# Engineering a nanobody against a DUF3572 protein

The target is a DUF3572 domain-containing protein from Paracoccaceae.

Target sequence: MSRQETAEITALQALGWLVGQPEELGGFLNASGASPGDLARLARDPHFLAAMIDFLLETDDRVLACTRDLNLPPTALGEARQGLPGGRDPHWT

Starting nanobody, numbered sequentially along the chain: QLQLVESGGGLVQPGGSLRLSCEASGFTFDFLYTAWYRQAPGKQRELVAFILYNGVTIYADSVKGRFTISRDNAKNTVYLQMNSLRPEDTAIYYCAKLVIDEDTGLELYWGKGTPVTVSS

Predicted structure:
Amino acid sequence: MSRQETAEITALQALGWLVGQPEELGGFLNASGASPGDLARLARDPHFLAAMIDFLLETDDRVLACTRDLNLPPTALGEARQGLPGGRDPHWT
Amino acid sequence: QLQLVESGGGLVQPGGSLRLSCEASGFTFDFLYTAWYRQAPGKQRELVAFILYNGVTIYADSVKGRFTISRDNAKNTVYLQMNSLRPEDTAIYYCAKLVIDEDTGLELYWGKGTPVTVSS
Repeated sequence: MSRQETAEITALQALGWLVGQPEELGGFLNASGASPGDLARLARDPHFLAAMIDFLLETDDRVLACTRDLNLPPTALGEARQGLPGGRDPHWT
Repeated sequence: QLQLVESGGGLVQPGGSLRLSCEASGFTFDFLYTAWYRQAPGKQRELVAFILYNGVTIYADSVKGRFTISRDNAKNTVYLQMNSLRPEDTAIYYCAKLVIDEDTGLELYWGKGTPVTVSS
């Protein structure tokens, strides 16, 4: 599985988790300036998925709650972030 | 109200095949993805495969090349074709849909699961 495919799978799982967390979802929507009605369109945008992962990474509590509930390593969100837009710096060439 | 019903599980010998179905009933909704998860006894639930709204499919490494997710929009059904089954594929298989709801935005729905046993 490619790094990008792994990142997409992790981000989609995290999104599924986040929509079941009303307080955390509200915090993300407020921080991003998005409304609930925007989610379907924005969730199809890798830049939005990257922003959602960044929101989760802001606190250890979010990371641990998400990864525990999804049965993922605590490092999984950070690794997924690297495979989404604006992640790891591209190699020269 | 959307309900997801899995079917097609059962007992099969190693090397065998099964086709699981996930049928959505109730209101017709748009969805972002449909996914299959599985949970083996004593283990936590793990991802098996996704099919996205645009038809792109994504697989866990453990099943890539053996399992195929597909959908039939006319029947409102998503399938998981499982070939070359191994004892380690034994689990309860669940489908989940991340559904677009005009009132709440996105909502994750789960089926009740269908058991699959791969044993000699």

All structures and binding changes described here are computed predictions, not laboratory measurements.

## Mutant 1

Following the binder substitutions Tyr33 to Leu, Ile58 to Tyr, Leu106 to Asn and Leu108 to Tyr, predicted binding is greatly reduced. The starting design remains the baseline, the best design so far, from which each mutant is made.

In the baseline, Tyr33 rests on target Leu12, Ile58 meets target Ile9, and Leu108 grazes target Gly16 and Val19. Leu106, in CDR3, covers target Leu15, Leu39 and Ala40. A polar asparagine probably suits that hydrophobic patch poorly, but the mutant cannot be placed reliably on the target, and any of the four changes may contribute.

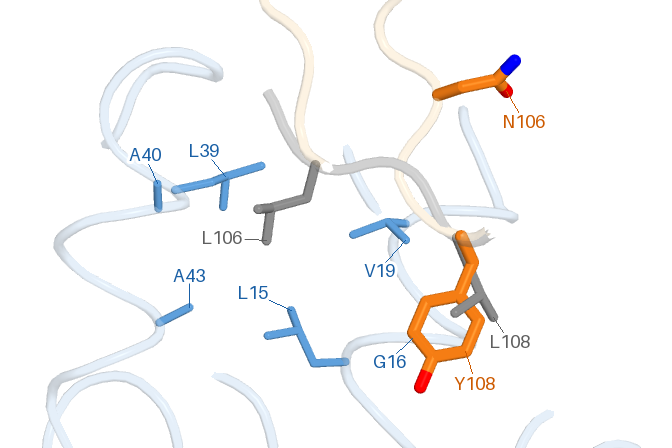
Leu106 to Asn and Leu108 to Tyr are overlaid on the baseline pose, with old side chains gray, new ones orange, and target residues, including Leu15, Val19 and Leu39, blue. In every panel, a dashed line is a polar contact in that particular model; the discussion ignores those that don't recur across predictions.

## Mutant 2

If the binder undergoes Thr57 to Ile, Ile100 to Val, Leu106 to Val and Glu107 to Ser, its complex is predicted to form far more readily. This mutant becomes the baseline, and all four substitutions carry forward.

Val106 keeps target Leu15 and Leu39 while trading Ala40 for Val19. Val100 preserves the contact with target Ala40. Ser107 brushes target Val19, whereas the glutamate had no lasting contact, and position 57 has none before or after. Smaller side chains may seat CDR3 more comfortably, although no single substitution can be credited.

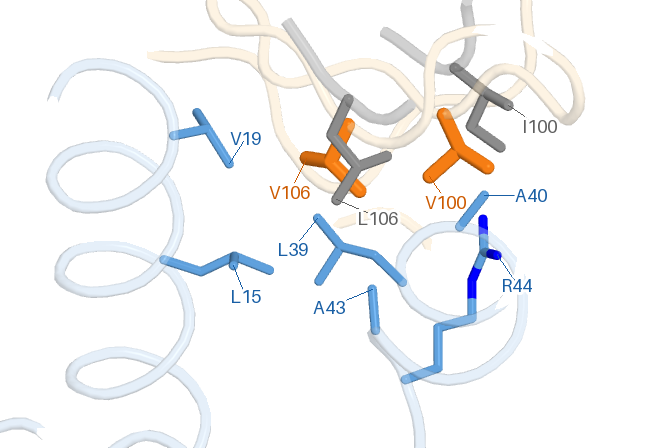
Leu106 to Val and Ile100 to Val are shown with target Leu15, Val19, Leu39 and Ala40.

## Mutant 3

In the mutant with Phe31 to Pro, Leu32 to Thr, Leu52 to Phe and Asp101 to Ser, predicted recognition of the target is much poorer.

In the baseline, the backbone of Phe31 hydrogen-bonds to target Arg44, and Leu32 lies against target Ala43 and Arg44. Leu52 meets target Ile9, while Asp101 skims target Ala40. Proline could distort CDR1 and threonine offers less nonpolar surface, but without a dependable model of the complex these remain guesses.

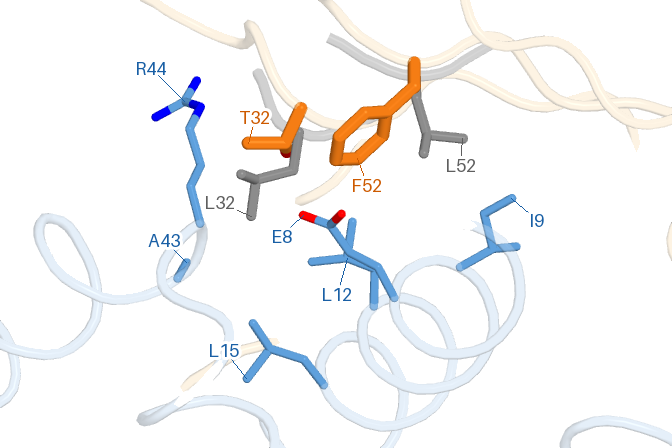
Leu52 to Phe and Leu32 to Thr are overlaid on the baseline pose near target Ile9, Ala43 and Arg44.

## Mutant 4

The model suggests that Ile58 to Trp, Leu98 to Ser, Val100 to Trp and Val106 to Phe leave affinity far lower than before.

Ile58 ordinarily contacts target Met1 and Ile9, and Leu98 covers target Gly16. The two valines occupy the target patch of Leu15, Val19, Leu39 and Ala40. The mutant has no clear binding mode. Three new aromatic side chains may overcrowd these sites, while serine gives up a hydrophobic group.

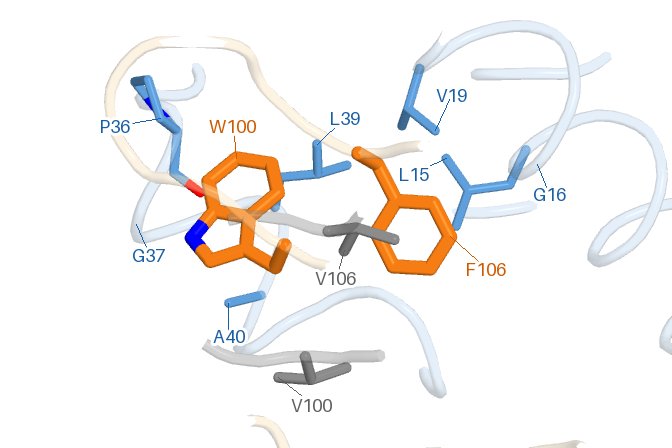
Val106 to Phe and Val100 to Trp are overlaid on the baseline pose near target Leu15, Val19, Leu39 and Ala40.

## Mutant 5

Against the target, Leu32 to Trp is predicted to make a much worse binder.

Leucine fits beside target Ala43 and Arg44, but with tryptophan the nanobody finds no well-defined position. Both residues are hydrophobic, so size or shape is the likely difficulty.

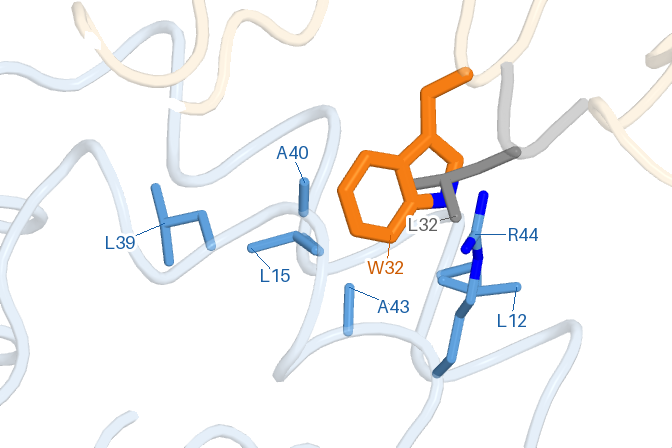
Leu32 to Trp is shown with target Leu12, Ala43 and Arg44.

## Mutant 6

Following Phe31 to Gln, Glu102 to Leu, Gly105 to Leu and Leu108 to Tyr, computed binding is sharply reduced.

Besides the hydrogen bond from Phe31 to target Arg44, the baseline has Leu108 resting on target Gly16. Glu102 only just reaches target Gly37, as Gly105 does target Pro36 and Ala40. The new contacts are too uncertain to show which substitution matters.

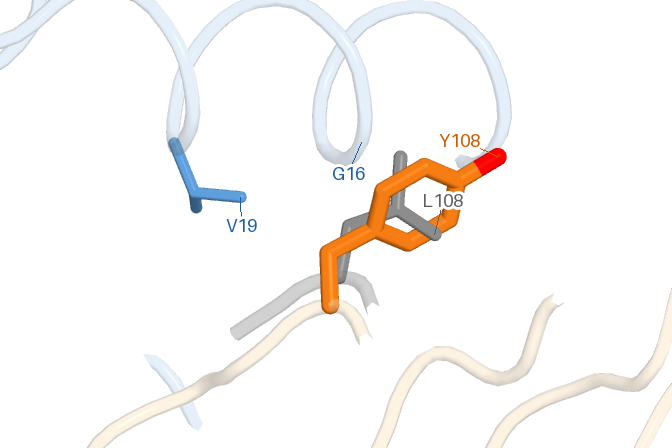
Leu108 to Tyr is shown with target Gly16 and Val19.

## Mutant 7

If the binder undergoes Ile58 to Trp alone, its complex is expected to form far less readily.

Tryptophan touches target Met1 and Ile9 just as isoleucine does, so the contacts do not explain the loss. This substitution could have sufficed to spoil mutant 4, although its companions there are not thereby cleared.

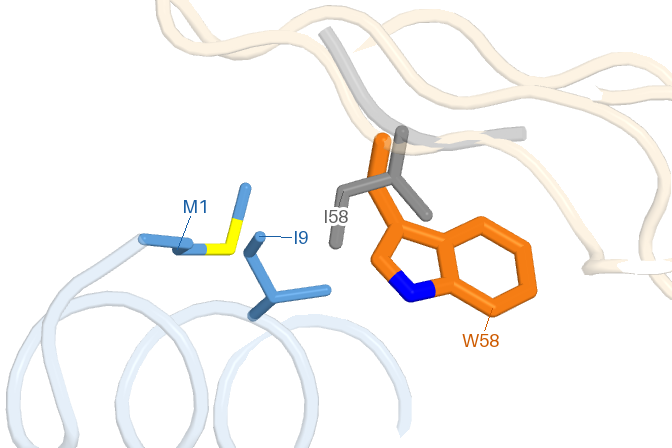
Ile58 to Trp is shown with target Met1 and Ile9.

## Mutant 8

In the mutant with Tyr33 to Phe, Ile58 to Trp, Val100 to Ile and Val106 to Phe, modelled recognition is much poorer.

Tyr33, which sits on target Leu12, loses its hydroxyl, and both valines on the hydrophobic patch are enlarged. No trustworthy arrangement of the complex emerges. Because Trp58 is damaging by itself, little can be concluded about the other three changes.

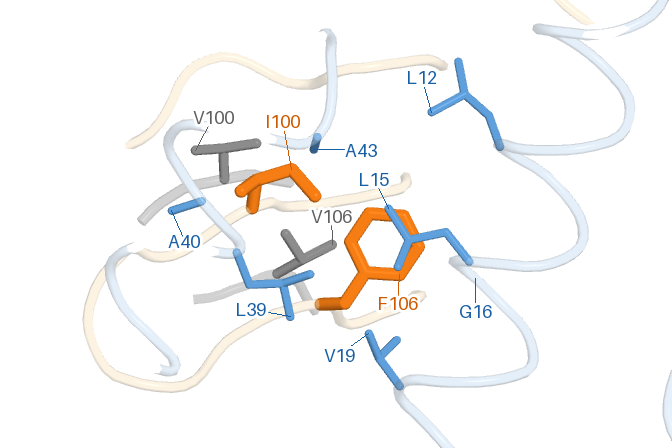
Val106 to Phe and Val100 to Ile are overlaid on the baseline pose near target Leu15, Val19, Leu39 and Ala40.

## Mutant 9

The model suggests that Gly105 to Glu leaves affinity much lower than before.

Glycine lightly touches target Pro36 and Ala40, whereas glutamate grazes only Pro36. Binder Leu98 gains a contact with target Leu15, which does not compensate. Such modest shifts hardly account for the loss. The loop may depend on glycine's small size or its unusual freedom of backbone angles.

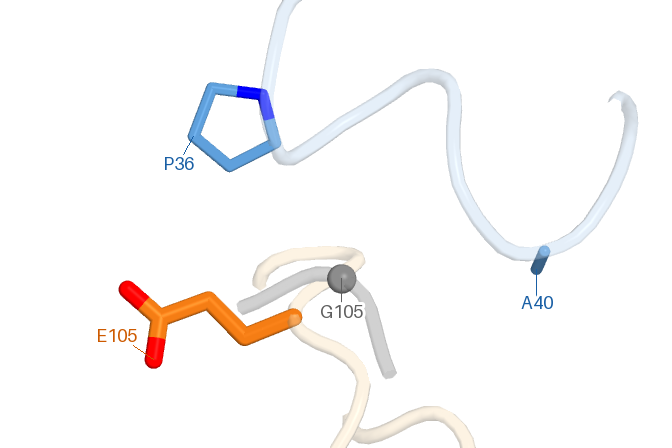
Gly105 to Glu is shown with target Pro36 and Ala40.

## Mutant 10

Against the target, Tyr53 to Gln, Leu98 to Trp, Asp101 to Leu and Glu102 to Phe are predicted to make a far worse binder.

In the baseline, Tyr53 leans on target Arg44 and Leu98 on target Gly16, while the two acidic residues skim target Ala40 and Gly37. Target Gly16 lies in a helix and lacks a side chain, so it may offer a shallow seat better suited to leucine than tryptophan. The mutant's placement is unresolved, leaving the cause open.

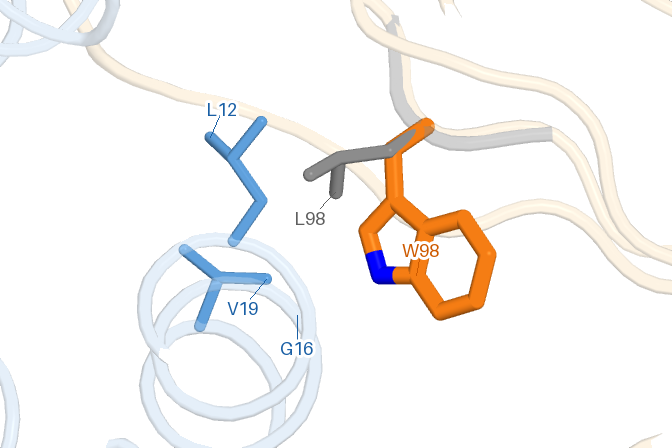
Leu98 to Trp is overlaid on the baseline pose near target Leu12, Gly16 and Val19.

## Mutant 11

Following Tyr53 to Asp, predicted binding is reduced.

Aspartate replaces tyrosine's packing against target Arg44 with a salt bridge, and binder Leu98 picks up target Leu15. A charge pair must repay the cost of shedding water, and here it seems to be worth less than an aromatic ring lying against the arginine.

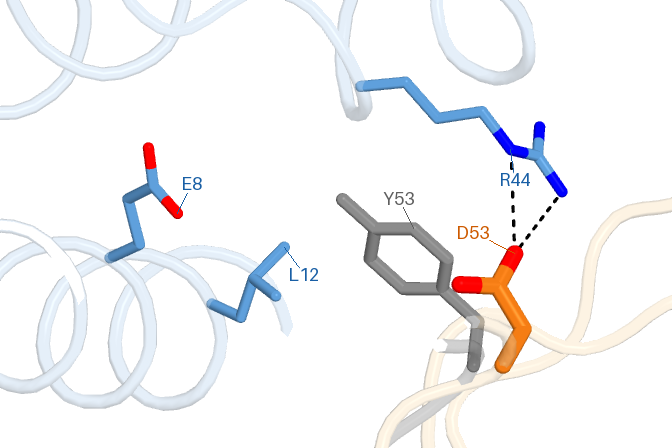
Tyr53 to Asp is shown with target Glu8, Leu12 and Arg44.

## Mutant 12

If the binder undergoes Tyr53 to Leu, Glu102 to Arg, Gly105 to Lys and Leu108 to Ile, its complex is predicted to form much less readily.

The changes remove the ring beside target Arg44, add positive charges near target Pro36 and Gly37, and reshape the side chain on target Gly16. The resulting geometry is uncertain. Losing Gly105 is a plausible contributor, given mutant 9, but is not isolated here.

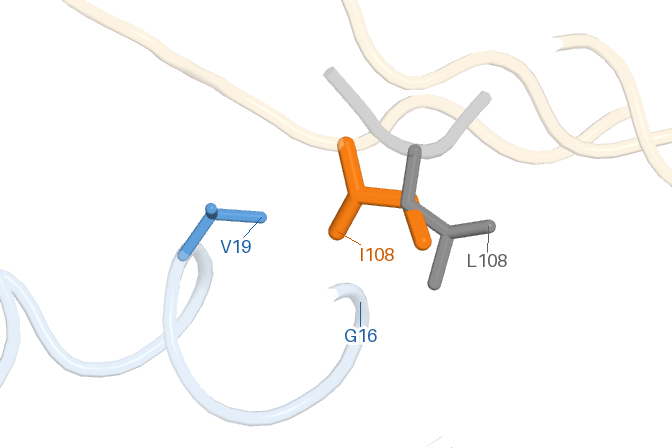
Leu108 to Ile is shown with target Gly16 and Val19.

## Mutant 13

In the Phe31 to Glu mutant, predicted recognition is poorer.

The backbone hydrogen bond to target Arg44 gives way to a glancing contact, despite glutamate's complementary charge. Phenylalanine may help hold CDR1 in the conformation that the bond requires.

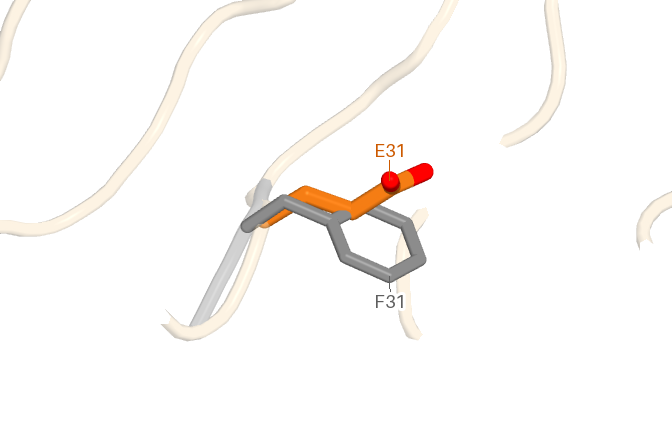
Phe31 to Glu is shown, with no target residue near enough to be drawn.

## Mutant 14

The model suggests that Phe31 to Arg, Leu32 to Arg, Leu52 to Phe and Leu98 to Ile leave affinity far lower than before.

Phe31 and Leu32 both engage target Arg44 in the baseline, so arginines there could be repelled. However, the side chains on target Ile9 and Gly16 also change, and no reliable complex is available to separate these effects.

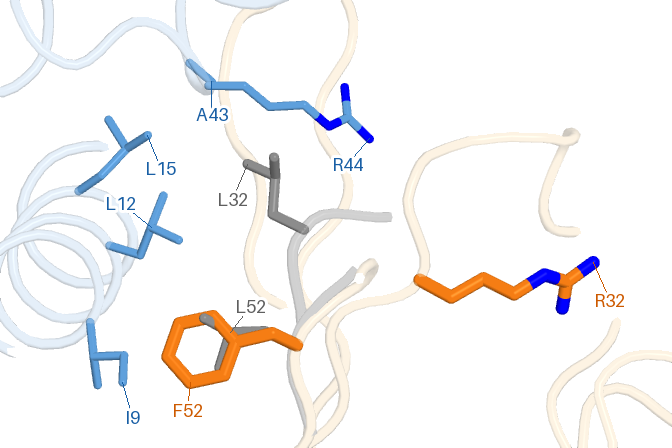
Leu52 to Phe and Leu32 to Arg are overlaid on the baseline pose near target Ile9, Ala43 and Arg44.

## Mutant 15

Against the target, Gly105 to Val is expected to make a much worse binder.

Valine loses glycine's light contacts with target Pro36 and Ala40, although binder Leu98 again reaches target Leu15. A charged and a nonpolar replacement each fare badly alone, which strengthens the inference that the loop needs glycine itself.

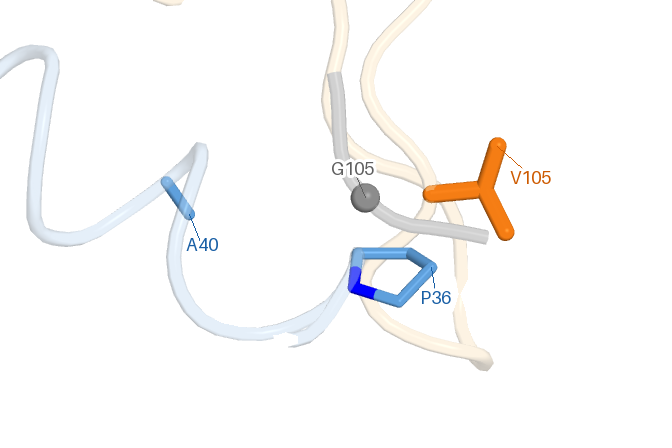
Gly105 to Val is shown with target Pro36 and Ala40.

## Mutant 16

Following Asn54 to Arg, predicted binding is enhanced, and this mutant becomes the baseline.

Asparagine makes no persistent contact, whereas arginine extends from CDR2 to form salt bridges with target Glu5 and Glu8, about one helical turn apart. Unlike the aspartate of mutant 11, it adds charge pairing at a position with no packing to surrender, which probably explains the benefit.

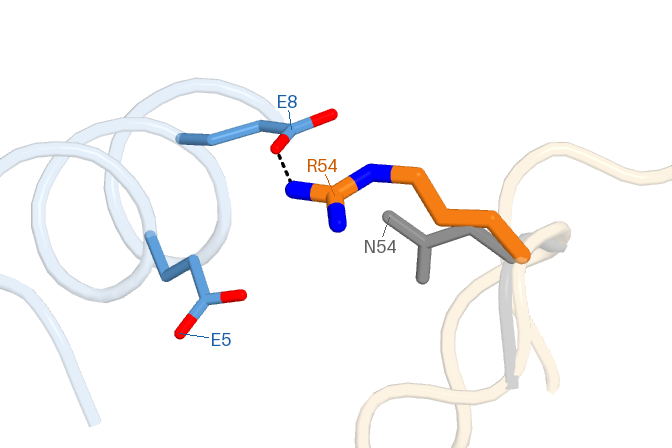
Asn54 to Arg is shown with target Glu5 and Glu8.

## The resulting design

Mutant 16 is the best design overall and is predicted to bind far better than the start. It carries Asn54 to Arg, Thr57 to Ile, Ile100 to Val, Leu106 to Val and Glu107 to Ser.

Final sequence: QLQLVESGGGLVQPGGSLRLSCEASGFTFDFLYTAWYRQAPGKQRELVAFILYRGVIIYADSVKGRFTISRDNAKNTVYLQMNSLRPEDTAIYYCAKLVVDEDTGVSLYWGKGTPVTVSS

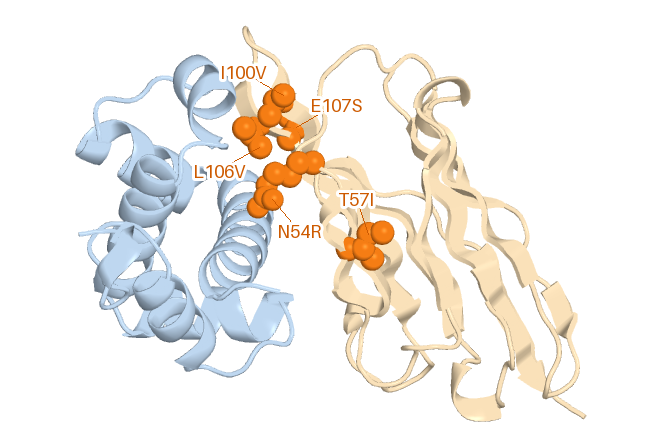
The final complex is shown with the target pale blue, the binder pale orange and the substituted side chains as orange spheres.

## What this target wants

The predictions favor aliphatic side chains in CDR3: Val106 on target Leu15, Val19 and Leu39, Val100 on target Ala40, and Leu98 and Leu108 over target Gly16. They also favor glycine at position 105.

Around target Arg44, they favor Phe31 with its backbone hydrogen bond, a medium-sized hydrophobe such as Leu32, and the ring of Tyr53. Position 58 does better with isoleucine than tryptophan against target Met1 and Ile9, and position 54 benefits from a long, positive side chain that reaches target Glu5 and Glu8. The modelled interface also retains Tyr33 on target Leu12, Phe50 on target Ile9 and Gln13, and framework Gln44 against target Arg68 and Asn71, though none of these is tested alone.

The predictions argue against tryptophan at 32 or 58, against replacing Gly105, and against exchanging the rings at 31 or 53 for acidic groups. The one added charge they reward gives an unengaged position new partners.